# Fitting a minibinder to a globin-sensor domain

The binder covers a mostly helical surface of a bacterial globin-sensor domain-containing protein, where a hydrophobic patch near the amino terminus is bordered by acidic and polar side chains.

Target sequence: MNIQLFNFLEDYNAQIVNLLLGKIPRTISAYGRMPRTELKQMIEHLLDGYIDLLVTGQTDALDKVFRYMSRVHAAKKFQISDVLMAILLFPQVIRRLLAEEYADIKGDDAVRKFNQALEQTETTAHRAACTFVDIFQEHINKRIQEHNDYLDQAQQKFGIDLSRFIVFKA

Starting minibinder, 80 residues: PSPEEQAKIDELIKQVGMILDYARKKGMVTEEEGEEIIDYLEEEELLSAVQLLKASIRRAGITARSLIALRMLAQIEARI

The target's Met1, Ile3, Phe6, Ile51 and Val55 form the patch. Its Asn7, Glu10 and Asp11 make one rim, and its Asp48, Asp52 and Thr56 another. The binder meets this surface with helix 1, which includes positions 15 to 26, and helix 4, which includes positions 64 to 76.

All structures and binding effects here are model predictions, and experiments might show something different. Each candidate is made from the best design so far, the current lead, and compared with it.

## The hydrophobic patch and the Asp11 rim

The first candidate combines Ile68→Ala, Met72→Lys and Gln75→Glu on helix 4. Ile68 rests on the target's Phe6, Ile51 and Asp52, Met72 covers its Met1, Phe6 and Val55, and Gln75 hydrogen-bonds to its Thr56 backbone. Modeling suggests a large loss of affinity, and no reliable bound arrangement emerges. Shrinking one hydrophobic side chain and charging another probably spoils the fit to the patch, though the glutamate may contribute.

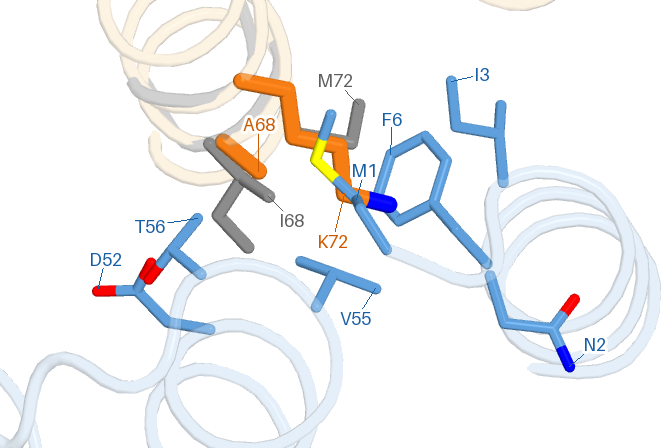
Ile68→Ala and Met72→Lys are overlaid on the earlier pose near target Met1, Phe6, Asp52 and Val55, with old side chains gray, new ones orange and target residues blue. Only one of the repeated predictions is pictured each time, with dashes for its possible hydrogen bonds; only those that persist from model to model count as bonds in the text.

On helix 1, Tyr22→Phe removes the hydroxyl from a ring lying against target Phe6 and Glu10, while Lys25→Phe replaces a salt-bridge partner of target Asp11. In predicted binding, this variant is impaired. Phe22 keeps the ring's contacts, but Phe25 only grazes Asp11, so the lost charge pair is the likelier cause.

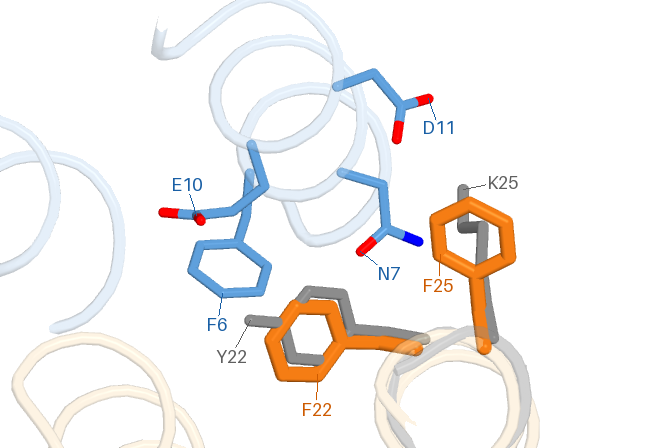
Tyr22→Phe and Lys25→Phe appear beside target Phe6, Asn7, Glu10 and Asp11.

Lys25→Tyr, Ala64→Asn and Met72→Val alter, respectively, that salt bridge, a faint contact with target Asp48 and the methionine over the patch. The set seems to hurt predicted binding severely. The binder cannot be placed with confidence, perhaps because it gives up both a charge pair and hydrophobic reach.

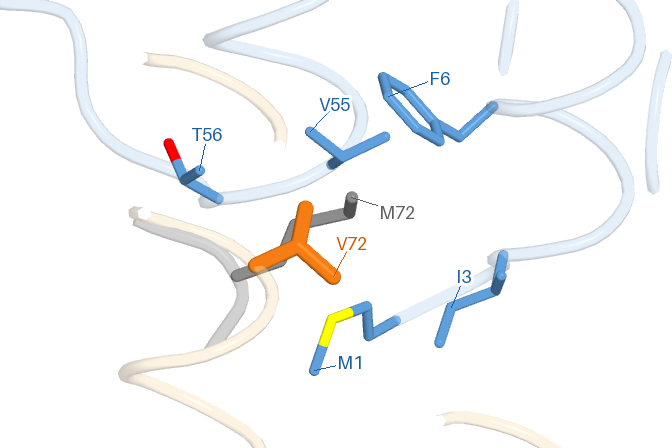
Met72→Val is shown with target Met1, Ile3, Phe6 and Val55.

## The rim around Asp52 and Thr56

Tyr22→Gln exchanges the ring against target Phe6 and Glu10 for an amide, and Arg71→Lys changes the residue salt-bridged to target Asp52. After these substitutions, the binder is predicted to hold the target far more tightly than the starting design does, and it becomes the current lead.

Gln22 lies against target Asn7 and hydrogen-bonds to Asp11. Lys71 keeps the bridge to target Asp52, adds one to Asp60 and touches Thr56. Elsewhere, the binder's Met18 backbone gains a hydrogen bond to target Asn7, and its Lys26 gains one to the target's Glu10 backbone. Better polar pairing on both rims is plausible, but neither substitution can be credited alone.

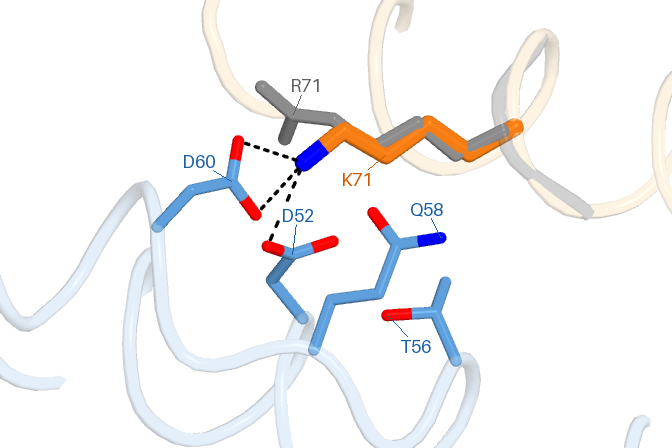
Arg71→Lys is shown with target Asp52, Thr56, Gln58 and Asp60.

Lys71→Tyr replaces the lysine bridging target Asp52 and Asp60, and Ile76→Leu reshapes a contact with target Met1. Modeling indicates a steep fall in affinity. Leu76 still meets Met1, while Tyr71 lies on the target's Met1, Val55 and Thr56. The added packing apparently cannot repay the lost salt bridges.

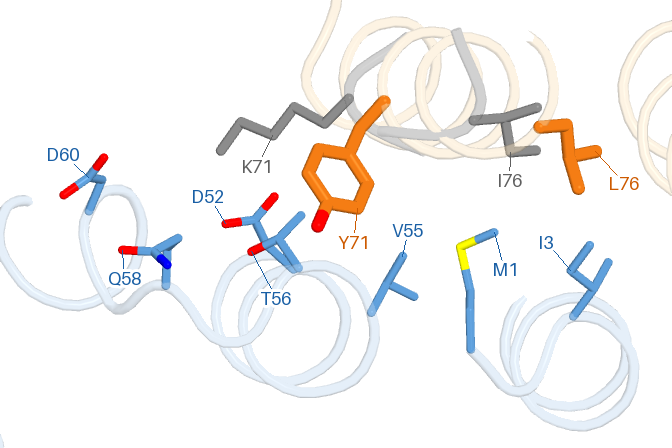
Lys71→Tyr and Ile76→Leu appear with target Met1, Asp52, Val55, Thr56 and Asp60.

## Contacts with Ile3, Glu10 and Thr56

The next candidate carries Gln15→Glu and Arg65→Glu. Gln15 rests on target Ile3, while Arg65 forms a salt bridge with target Glu10 and touches Asn13 and Asp48. Computed binding is badly impaired, with no dependable pose. Adding negative charge opposite an acidic surface probably causes repulsion.

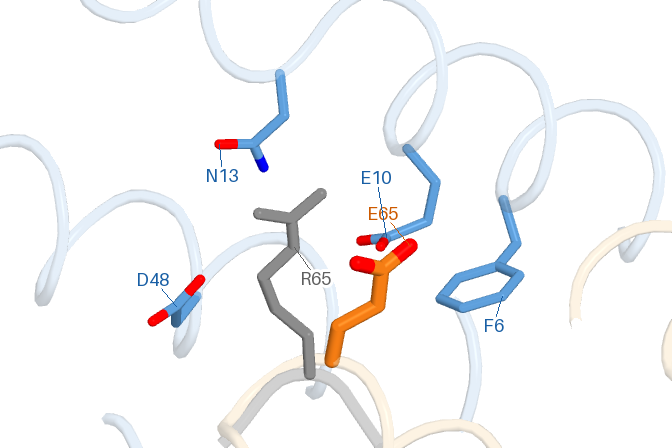
Arg65→Glu is overlaid on the earlier pose beside target Glu10, Asn13 and Asp48.

Arg65→Tyr and Gln75→Phe put aromatic rings in place of the partners of target Glu10 and the Thr56 backbone. The pair appears to do great harm to predicted binding. The binder's position is too uncertain to read contacts from, though phenylalanine has no side-chain donor to replace the glutamine's hydrogen bond.

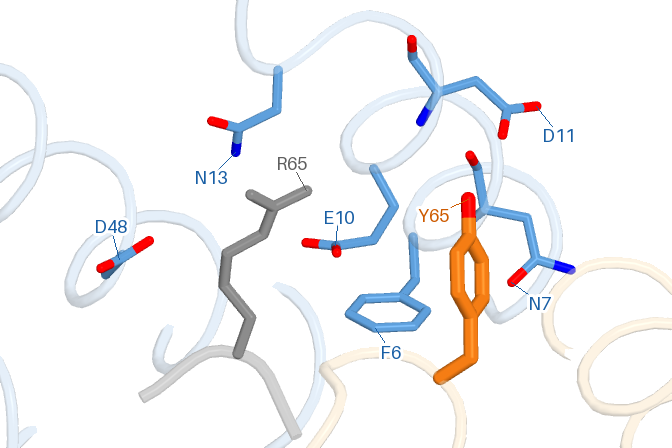
Arg65→Tyr is overlaid on the earlier pose near target Phe6, Glu10, Asn13 and Asp48.

Gln15→Arg and Arg65→Leu again change the neighbors of target Ile3 and Glu10. The binder is expected to hold on far more loosely than the current lead does. No convincing complex emerges. A charge beside hydrophobic Ile3 and a leucine beside charged Glu10 may both be mismatches.

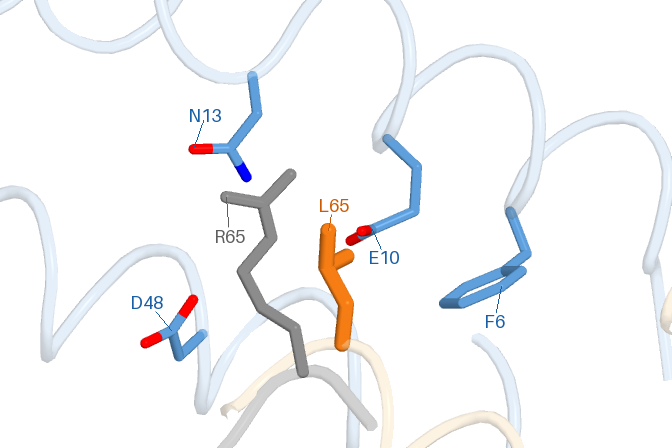
Arg65→Leu is overlaid on the earlier pose with target Phe6, Glu10, Asn13 and Asp48.

Lys71→Arg restores the original residue opposite target Asp52 and Asp60, and Gln75→Glu changes the amide bonded to the target's Thr56 backbone. Modeling suggests that much affinity is lost. Arg71 bridges to Asp52 but not Asp60, and Glu75 merely touches target Met1. A carboxylate cannot donate a hydrogen bond, so both positions may have lost useful polar contacts.

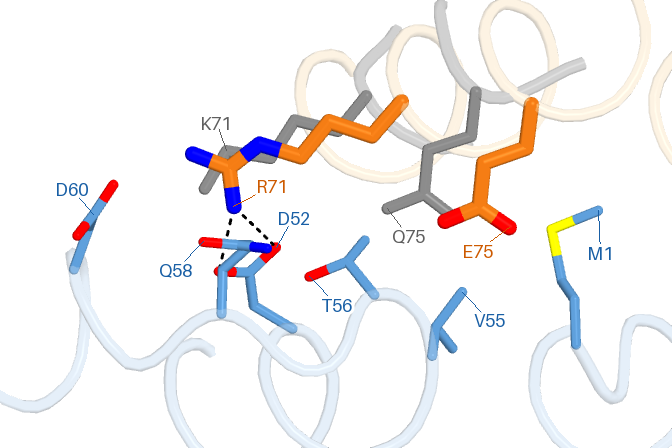
Lys71→Arg and Gln75→Glu appear with target Met1, Asp52, Thr56 and Asp60.

Gln15→Leu and Ala64→Val make the side chains touching target Ile3 and Asp48 more hydrophobic. In predicted binding, the variant is strongly impaired. Both contacts persist, and although the binder's Lys26 loses its bond to the target's Glu10 backbone, other polar contacts appear. The contacts do not explain so large a drop.

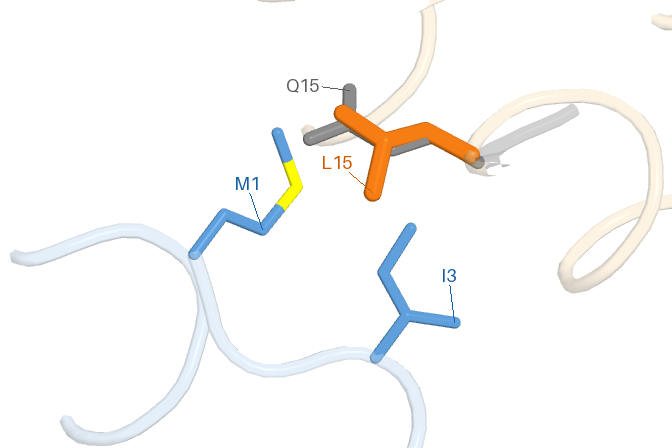
Gln15→Leu is shown beside target Met1 and Ile3.

Gln15→Met changes the residue on target Ile3, and Arg65→Pro removes the arginine paired with target Glu10. Together they seem to help predicted binding, and both join Gln22 and Lys71 in the current lead.

Met15 reaches target Met1 as well as Ile3, and Pro65 rests against target Glu10. The binder's Lys26 now supplies a salt bridge to Glu10, while its Gln22 gains a hydrogen bond to the target's Asn7 backbone. Arginine is therefore dispensable at 65 in this setting. Compact proline and flexible methionine may let the helices settle better, though their effects are not separated.

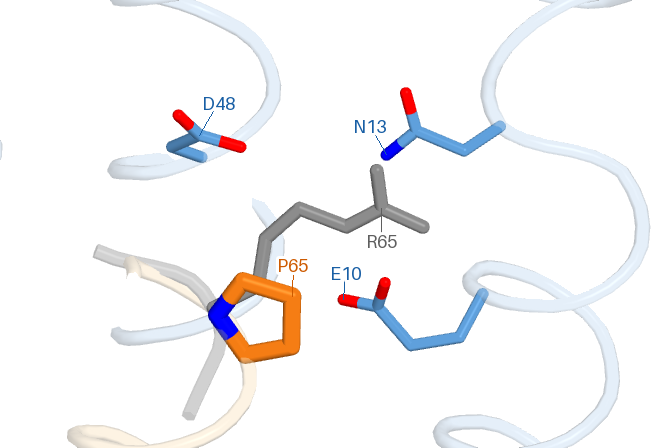
Arg65→Pro is shown with target Glu10, Asn13 and Asp48.

## Around Met1 and Phe6

Asp21→Glu and Ala69→Met change positions with no lasting target contact, while Gln75→Arg replaces the partner of the target's Thr56 backbone. The binder is predicted to hold on more tightly than the current lead does, and all three substitutions carry forward.

Met69 reaches target Phe6. Arg75 keeps the backbone hydrogen bond and lies against target Met1 and Thr56, whereas Glu21 only brushes target Asn7. Fuller coverage of the patch probably outweighs some packing lost at binder positions 15, 22 and 65.

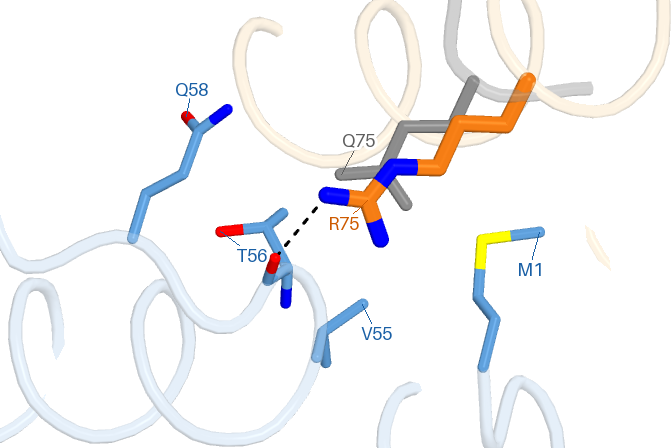
Gln75→Arg appears with target Met1, Val55, Thr56 and Gln58.

Met18→Gln changes a residue on target Ile3, and Met72→Tyr enlarges the one covering target Met1, Phe6 and Val55. Modeling points to a large loss of affinity. Gln18 keeps its predecessor's contacts, and Tyr72 even adds target Ile3 and a hydrogen bond to the Asn2 backbone. However, the binder's Gln22 and Lys71 lose their hydrogen bonds to target Asn7 and Gln58. The ring may disturb the fit at the rims, or glutamine may cover Ile3 less favorably.

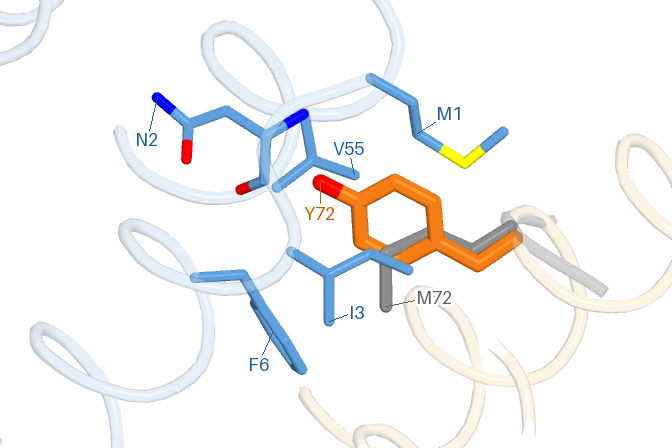
Met72→Tyr is shown among target Met1, Asn2, Ile3, Phe6 and Val55.

Lys25→Tyr and Met72→Val return, this time with Ala64 intact, altering the bridge to target Asp11 and the cover over the patch. Computed binding is greatly impaired. The binder adopts another pose, in which Val72 still meets target Met1, Phe6 and Val55 but Tyr25 has no stable partner. The long lysine and methionine may together help fix the orientation.

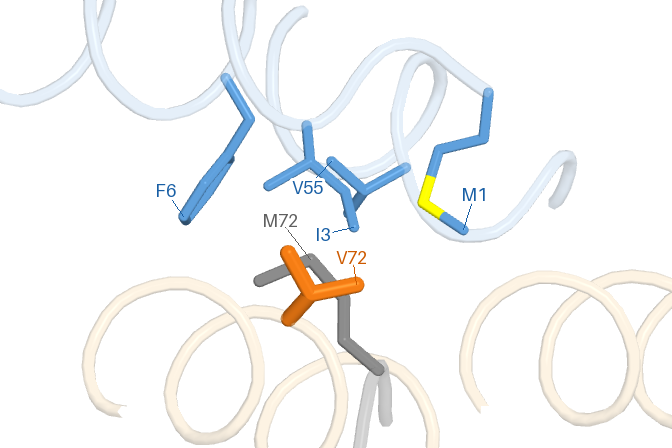
Met72→Val appears beside target Met1, Ile3, Phe6 and Val55.

Ala64→Val and Met69→Phe add bulk against target Asp48 and Phe6, respectively. The pair seems to hurt modeled binding badly. Both local contacts survive, but the binder's Met18 backbone and Gln22 lose their hydrogen bonds to target Asn7. Bulkier, less flexible groups on helix 4 may shift helix 1 out of position.

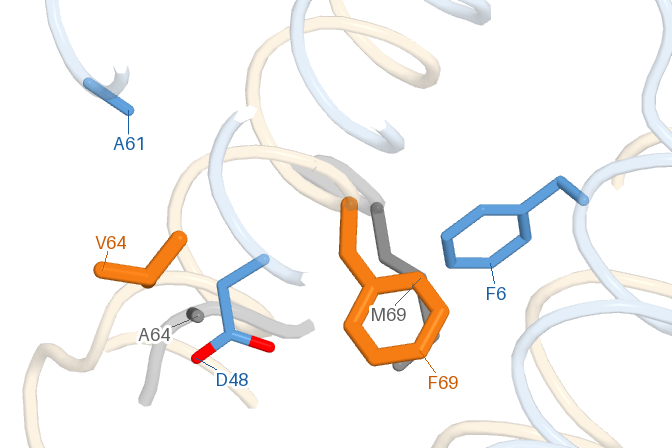
Met69→Phe and Ala64→Val are shown with target Phe6, Asp48 and Ala61.

## Along the helix from Ile3 to Asp11

Glu21→Ser and Pro65→Leu alter glancing contacts, the first with target Asn7 and the second with target Phe6 and Glu10, while Ile76→Gln changes a residue resting on target Met1. The predicted grip is far looser than the current lead's. Leu65 presses closer to its neighbors, Gln76 hardly reaches Met1, and the binder's Lys26 loses its salt bridge to Glu10. Leucine may crowd that pairing while glutamine leaves Met1 poorly covered.

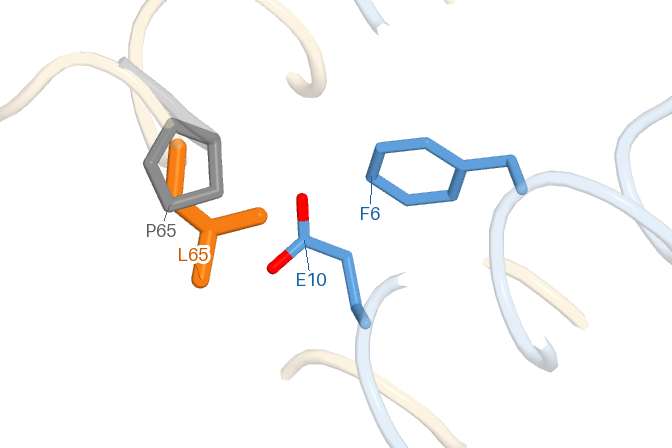
Pro65→Leu is shown beside target Phe6 and Glu10.

Lys26→Met removes the charge paired with target Glu10, and Ile68→Ala trims a side chain spanning target Phe6, Ile51, Asp52 and Val55. Modeling suggests a sharp drop in affinity. The binder sits differently, with Met26 lacking a consistent contact and Ala68 against target Phe6 and Asn7. It has probably lost both an electrostatic and a hydrophobic anchor.

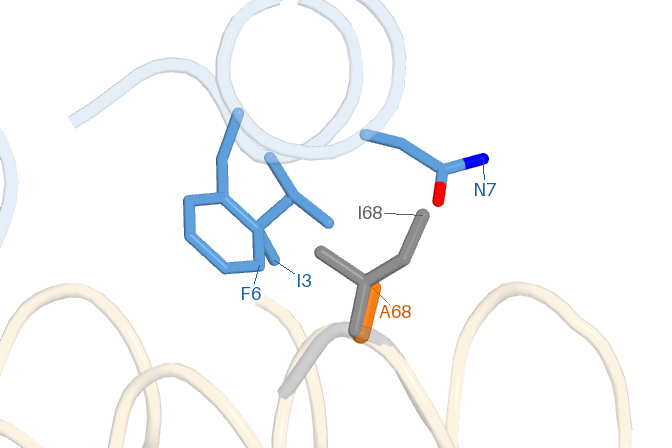
Ile68→Ala appears near target Ile3, Phe6 and Asn7, with the old binder overlaid on the new pose.

Met15→Val shortens a residue on target Ile3, and Gln22→Glu charges the one hydrogen-bonded to target Asn7 and Asp11. In predicted binding, this variant is severely impaired. The pose changes, leaving Val15 skimming target Met1 and Val55, and Glu22 against target Ile3. Glutamate lacks the amide's donor group and is likely repelled by the acidic rim, although valine's shorter reach may also matter.

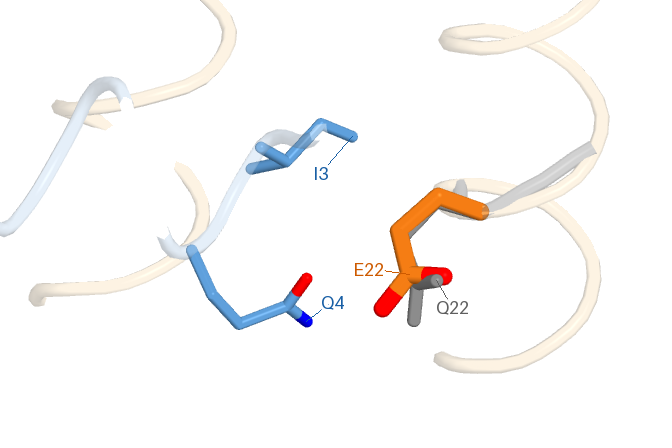
Gln22→Glu appears near target Ile3 and Gln4, with the old binder overlaid on the new pose.

## The whole interface

The best design overall carries Gln15→Met, Asp21→Glu, Tyr22→Gln, Arg65→Pro, Ala69→Met, Arg71→Lys and Gln75→Arg. It is predicted to bind far better than the starting design, and its interface is modeled with confidence.

Final sequence: PSPEEQAKIDELIKMVGMILEQARKKGMVTEEEGEEIIDYLEEEELLSAVQLLKASIRRAGITAPSLIMLKMLARIEARI

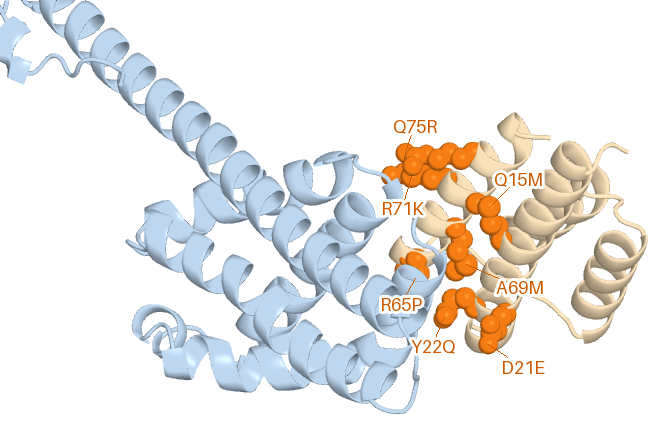
The final complex shows the target in pale blue and the binder in pale orange, with side chains that differ from the start as orange spheres.

Because every candidate combines substitutions, preferences at single positions remain inferences. Over the patch, the predictions favor nonaromatic hydrophobic side chains with good reach. The binder's Met15, Met18 and Ile19 cover target Ile3, while its Ile68, Met69, Met72 and Ile76 together cover target Met1, Phe6, Ile51 and Val55. Beside them, binder positions 64 and 65 fare best as compact alanine and proline.

At the rims, the predictions favor hydrogen-bond donors and positive charges. The binder's Gln22 pairs with target Asn7 and Asp11, its Lys25, Lys26 and Lys71 pair with target Asp11, Glu10 and Asp52 respectively, and its Arg75 bonds to the target's Thr56 backbone.

The predictions disfavor combinations that put glutamate at binder positions 15, 22, 65 or 75, replace the rim lysines with uncharged residues, shorten Ile68 or Met72, enlarge Ala64, or place aromatic rings at 69 or 72. They favor added packing where it leaves the surrounding hydrogen bonds and salt bridges in place.